The starting design is a 74-residue minibinder modelled against a coat protein from the Fiersviridae, a family of RNA bacteriophages.

Target sequence: MGQQVNITVFDGAATPVSHTLVGEGIERMADGSLVARWKESLSAVPDYAQIRLTMTKRKLKSGVYRLSVRGEVPVMEAVGSQNSAGYTSPPKVAYVDTVDVTCFFHERSVLAGRRLVRQLVANVLGNISTSVAPVSTGPAPELIDQLIQVT

Starting design: SSLADFFKKLGADIAIFAPFPGPKTVVVIRFSSVPVDDDDDDDDGEEAYERARQKQQEEWQKFLDAAEEFLAKQ

Structure prediction before any mutation:
Amino acid sequence: MGQQVNITVFDGAATPVSHTLVGEGIERMADGSLVARWKESLSAVPDYAQIRLTMTKRKLKSGVYRLSVRGEVPVMEAVGSQNSAGYTSPPKVAYVDTVDVTCFFHERSVLAGRRLVRQLVANVLGNISTSVAPVSTGPAPELIDQLIQVT
Amino acid sequence: SSLADFFKKLGADIAIFAPFPGPKTVVVIRFSSVPVDDDDDDDDGEEAYERARQKQQEEWQKFLDAAEEFLAKQ
Repeated sequence: MGQQVNITVFDGAATPVSHTLVGEGIERMADGSLVARWKESLSAVPDYAQIRLTMTKRKLKSGVYRLSVRGEVPVMEAVGSQNSAGYTSPPKVAYVDTVDVTCFFHERSVLAGRRLVRQLVANVLGNISTSVAPVSTGPAPELIDQLIQVT
Repeated sequence: SSLADFFKKLGADIAIFAPFPGPKTVVVIRFSSVPVDDDDDDDDGEEAYERARQKQQEEWQKFLDAAEEFLAKQ
């Protein structure tokens, strides 16, 4: 079974910055969904405004697997001038950038097919036209290819 | 096609359909930037943000429910 390991990603900048998403546990929802959550833990950012990642697995009554990955990146307001008493307001979130990826896979689907679709999406989003080394471990490949939610 | 048109009207930015024979499978991707509404002067920033997150999740759930219903008819 997959462990809920921390996820480290780099932001794709010319000088890459790493982001580590810390596992926050798994919840079984009333509708049968298994929801795994990760959150960044930067000391300079308020806890409510940290970067978040959510992975969800649900088998629908039709037999279809619904799998989702959601990333949330909040963007803070610029810090304003101090007020007349010398205080600055606490930072606020101006807006949140979100990416939702949802897969609907038939129960008769096979690993090789799900892996192909995952790699297709990753390569299209990354503008990659060469072969890439295979990846079969980690929360997202295990969820999508193997239909295994972290525990 | 009518399938691609359905998901675009529902709010998907990218929809990828399995090219293999057999039952259709779909991957849907949405990118969004959702402003945090602070028109209520009494709200603190945390409450405003959590309200925006909840609203976004509710709208996303409506999308997922509609997609499930549509795919069940295919």

The binder's second strand pairs with a target strand, with backbone hydrogen bonds running from binder V26 and target F104 to binder V36 and target A94. Its second helix lies across the target's sheet, meeting aromatic residues at either end and charged ones in between. All structures and outcomes here are computed rather than measured, with each substitution's effect inferred from a predicted complex. Each design is compared with the baseline, the best sequence up to that point.

## Design 1: R53K

As a result of R53K, predicted affinity falls sharply. In the binder's second helix, R53 forms a salt bridge with target E72 and rests against target R52 despite their like charges. With lysine, the model cannot place the binder reliably. Charge alone seems insufficient, perhaps because arginine's flat guanidinium group can both stack and donate hydrogen bonds.

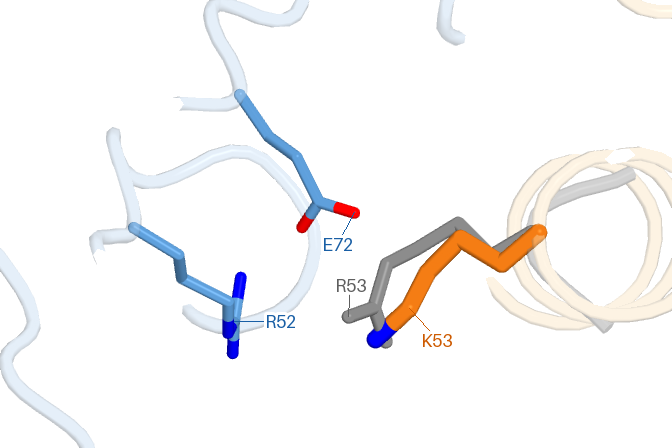
R53K near target R52 and E72, with the old side chain in gray, the new one in orange and target residues in blue. In every panel, a dashed line is a polar contact in that particular model; the description keeps to bonds found in a majority of the models.

## Design 2: P23I and L64A

Predicted affinity after P23I and L64A is greatly reduced. The binder's loop residue P23 touches target H106, while helical L64 lies against target R66 and T102. No dependable complex emerges, and the loss cannot be assigned to either substitution alone.

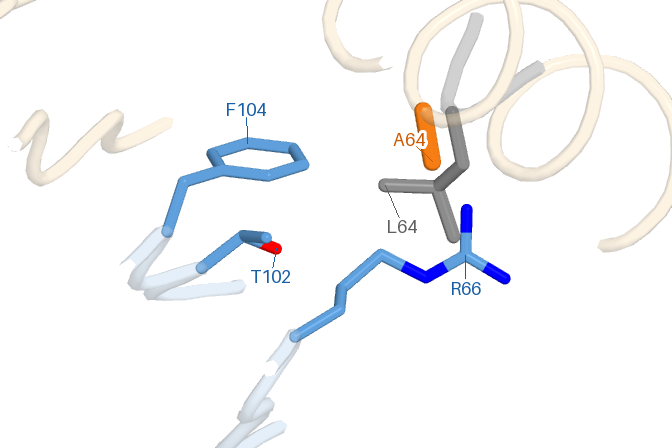
L64A with target R66, T102 and F104.

## Design 3: R30W

The predicted effect of R30W is much weaker binding. Binder R30 sits in the paired strand, hydrogen bonding to target D100 through the backbone. Tryptophan could in principle keep that bond, yet the binder's placement becomes uncertain. A bulky, neutral ring may suit this acidic neighbor poorly.

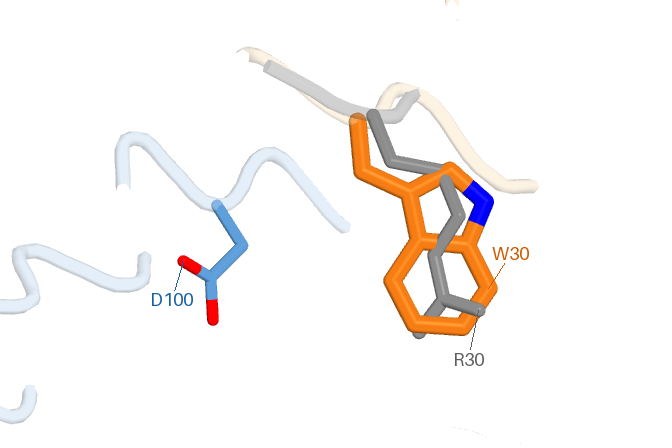
R30W beside target D100.

## Design 4: E46Q

E46Q is predicted to weaken the interaction greatly. Early in the binder's second helix, E46 leans against target Y48. Glutamine has nearly the same shape without the charge, but gives no convincing pose. The original contact does not explain so large an effect.

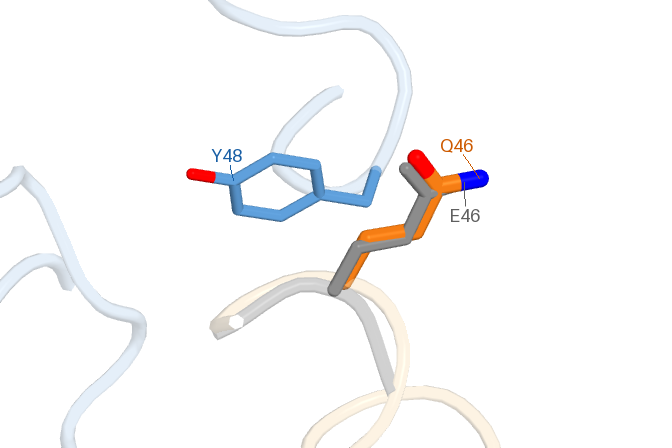
E46Q beside target Y48.

## Design 5: I29Q

Placed in the baseline, I29Q appears highly unfavorable to predicted binding. The binder's strand residue I29 nestles against target V101, whereas the glutamine variant has no trustworthy placement. A polar amide probably fits badly against this hydrophobic surface.

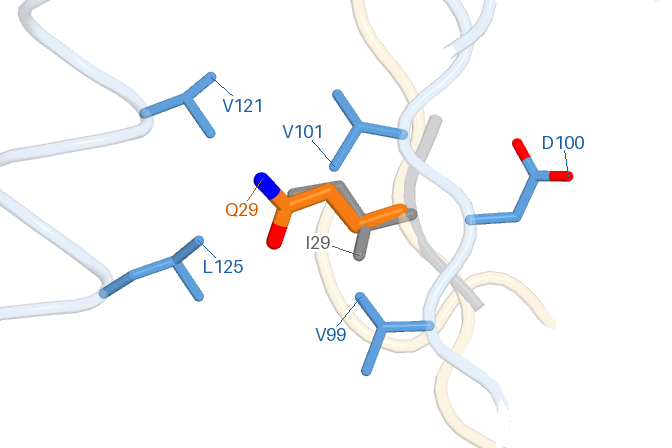
I29Q among target V99, D100, V101, V121 and L125.

## Design 6: G45E and L71Y

With G45E and L71Y, predicted affinity holds about level. Binder G45 only grazes target Y48 and K92, while glutamate contacts target P90 and K92. At the helix's other end, tyrosine keeps leucine's contact with target F104 and adds V64. Binder E68, however, loses its salt bridge to target R66. Gains and losses may cancel, and the starting design remains the baseline.

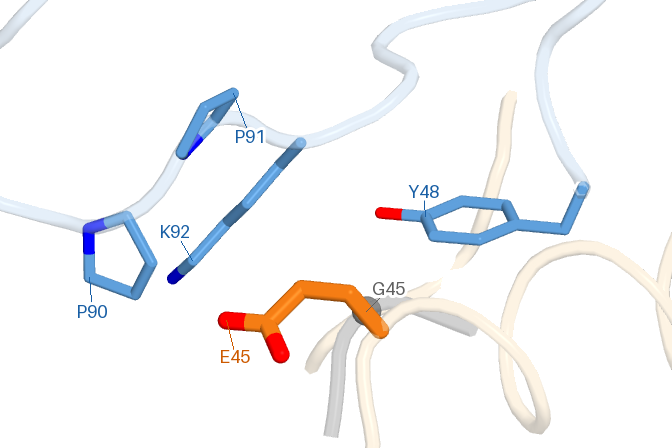
G45E with target Y48, P90, P91 and K92.

## Design 7: R53N

Modelled affinity after R53N is much reduced, and the binder has no reliable position. Asparagine is short and neutral, so it cannot reproduce the salt bridge to target E72. As with lysine, the result suggests a need for arginine itself.

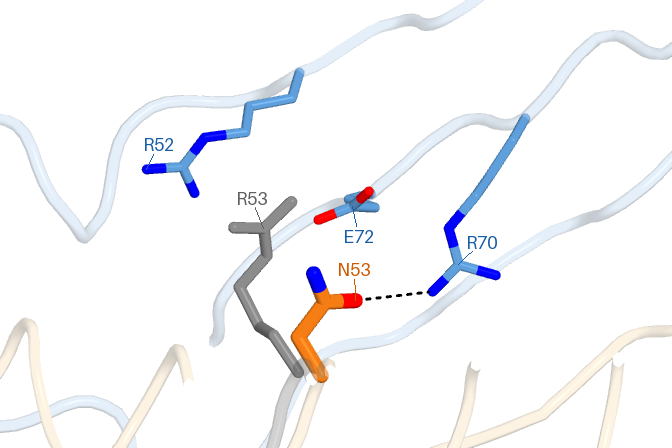
R53N with target R52, R70 and E72.

## Design 8: F20L

F20L is predicted to make binding neither stronger nor weaker. The binder's loop residue F20 just brushes target G113, and leucine makes no lasting contact. There seems to be little to lose here, and the baseline stays.

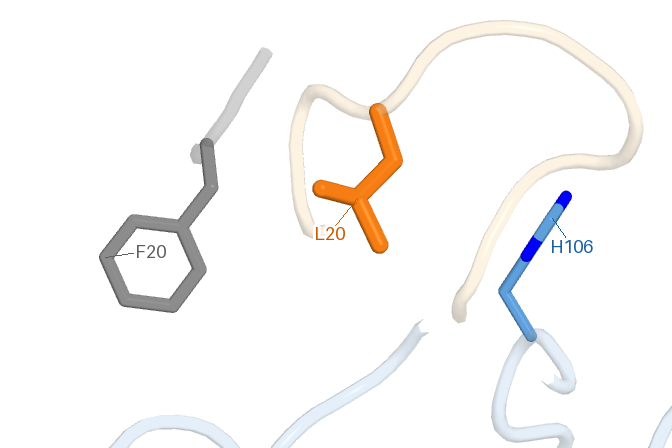
F20L near target H106, with the old binder laid onto the new pose.

## Design 9: S33R

S33R is predicted to strengthen the interaction. In the binder's paired strand, S33 hydrogen bonds to target D97. Arginine forms a salt bridge there instead, and also lies against target Y95 and hydrogen bonds to it. A long, positive side chain appears well matched to an acid beside an aromatic ring. Binder V26, V27 and I29 gain hydrophobic contacts too, and this design becomes the baseline.

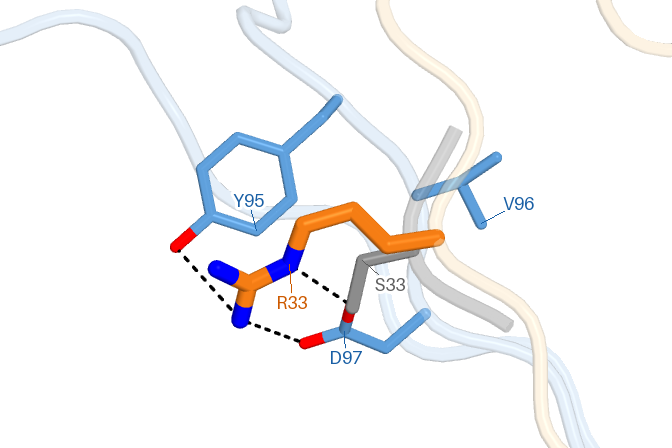
S33R with target Y95, V96 and D97.

## Design 10: R53A

In the new baseline, R53A appears unfavorable to predicted binding. Alanine gives up the contacts with target R52 and E72, and binder E50 loses its salt bridge to R52. Binder Y49 picks up both target residues but leaves target P74 and V93, apparently a poor exchange. R53 stays.

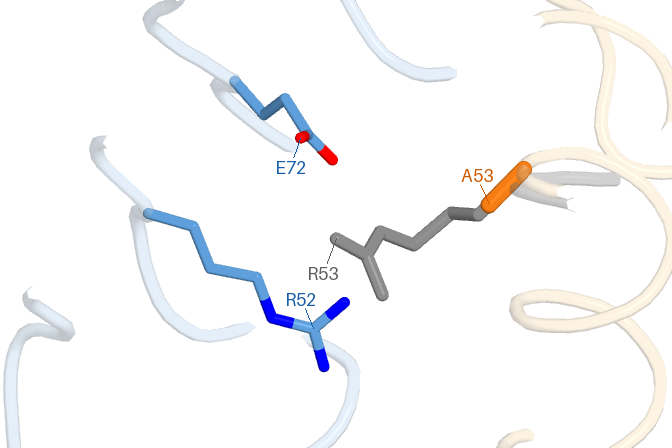
R53A with target R52 and E72.

## Design 11: L64S

As a result of L64S, predicted affinity decreases. Serine hydrogen bonds to target R66 but lacks leucine's contact with target T102. Elsewhere, the salt bridges from binder E68 to target R66 and from binder E50 to target R52 disappear, as does binder R53's contact with R52. These wider losses may outweigh the new bond, and the baseline is unchanged.

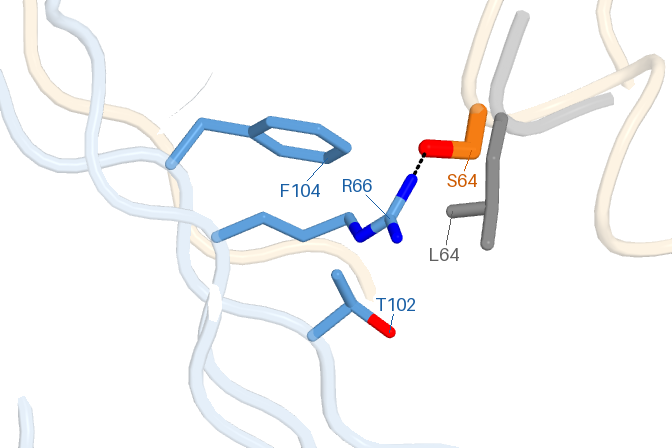
L64S with target R66, T102 and F104.

## Design 12: E46Q

Predicted affinity after E46Q, now alongside R33, is greatly reduced. Glutamine still touches target Y48, but binder E50 and R53 lose their hold on target R52. Both attempts suggest that the negative charge matters, possibly by supporting this charged cluster indirectly.

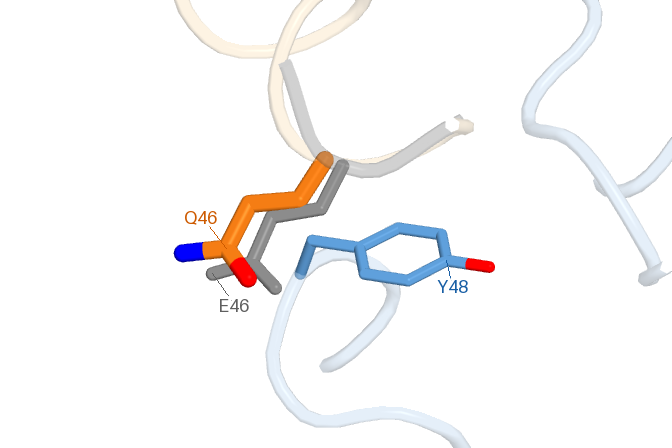
E46Q next to target Y48.

## Design 13: S32R and G45N

The expected effect of S32R and G45N is stronger binding. At binder position 32, arginine simply keeps serine's backbone bond to target T98. At 45, asparagine goes well beyond glycine's glancing contacts, resting against target Y48 and K92 and hydrogen bonding to Y48 and the backbone of V93. Binder R30 also gains a salt bridge to target D100. The compact amide looks well suited to its site, but the substitutions are not tested separately. Both enter the baseline.

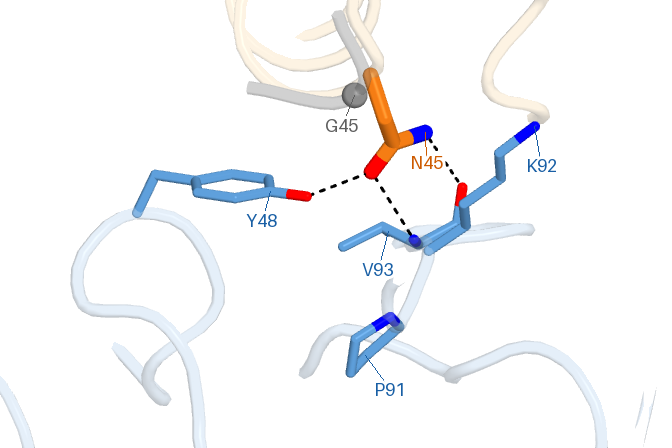
G45N with target Y48, P91, K92 and V93.

## Design 14: I16N and L71Y

Together, I16N and L71Y are predicted to weaken the interaction. In the binder's first strand, I16 contacts target V121, which asparagine fails to do. Tyrosine again adds target V64 to leucine's contact with F104. Since L71Y was part of a neutral pair earlier, the lost hydrophobic contact is the likelier cause, though this is not isolated. Neither is kept.

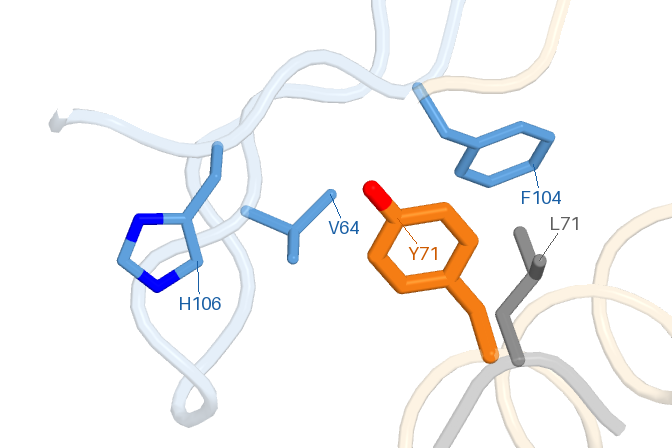
L71Y with target V64, F104 and H106.

## Design 15: Q57I

Q57I seems inconsequential for predicted binding. The binder's helical Q57 hydrogen bonds to target R70, and isoleucine rests against that residue instead. The strand gains some contacts while binder R30 loses its salt bridge to target D100. With no clear net benefit, glutamine stays.

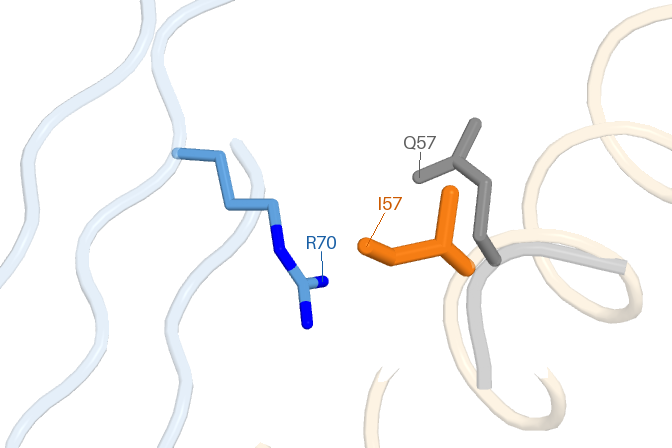
Q57I beside target R70.

## Design 16: L64S

As a result of L64S in the baseline carrying R32 and N45, predicted affinity increases. Serine again trades leucine's packing for a hydrogen bond to target R66. This time, binder E50 and R53 keep their contacts with target R52, and binder V36 gains one with target Y95. That may explain the reversal, although the contacts do not show why the background matters. S64 joins the baseline.

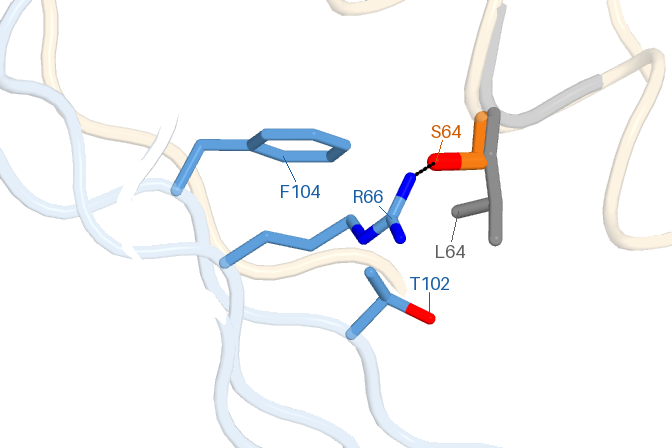
L64S near target R66, T102 and F104.

## Design 17: A18L

Predicted affinity after A18L is essentially unchanged. In a binder loop, A18 hardly reaches target V117, while leucine makes full contact. Binder I16 and V27 lose target V121, however, and binder F20 loses target G113. Contact seems redistributed rather than added, so alanine stays.

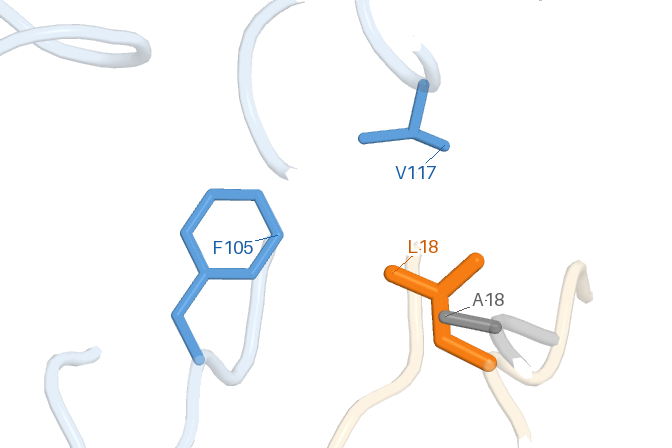
A18L with target F105 and V117.

## What the target wants

The best design overall is design 16, which carries S32R, S33R, G45N and L64S and is predicted to bind far better than the start.

Final design: SSLADFFKKLGADIAIFAPFPGPKTVVVIRFRRVPVDDDDDDDDNEEAYERARQKQQEEWQKFSDAAEEFLAKQ

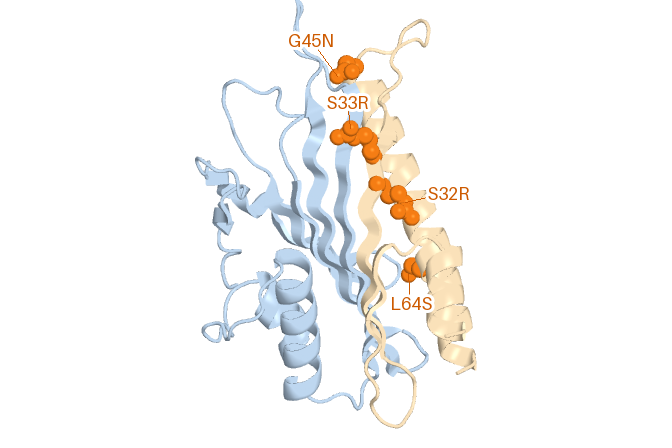
The final complex, with the target in pale blue, the binder in pale orange and side chains that differ from the start as orange spheres.

The predictions favor a binder strand paired along target A94 to F104, with hydrophobic side chains at binder positions 16, 27 and 29 facing target V101, V117, V121 and L125. They favor arginine at binder 30 and 33, opposite target D100 and the Y95 and D97 pair.

Along the binder's helix, they favor R53 meeting target R52 and E72, with acidic E46 and E50 nearby, and N45 by target Y48 and V93, a gain obtained together with R32. Serine at 64, facing target R66, is favored only once that pair is present. Binder Y49, W60, F63 and L71 supply further packing, though only L71 was varied.

The predictions argue against replacing binder R53, even with lysine, neutralizing E46, putting tryptophan at 30, or introducing polar residues at 29 and probably 16. The changes tried at binder positions 18, 20 and 57 offer no predicted advantage.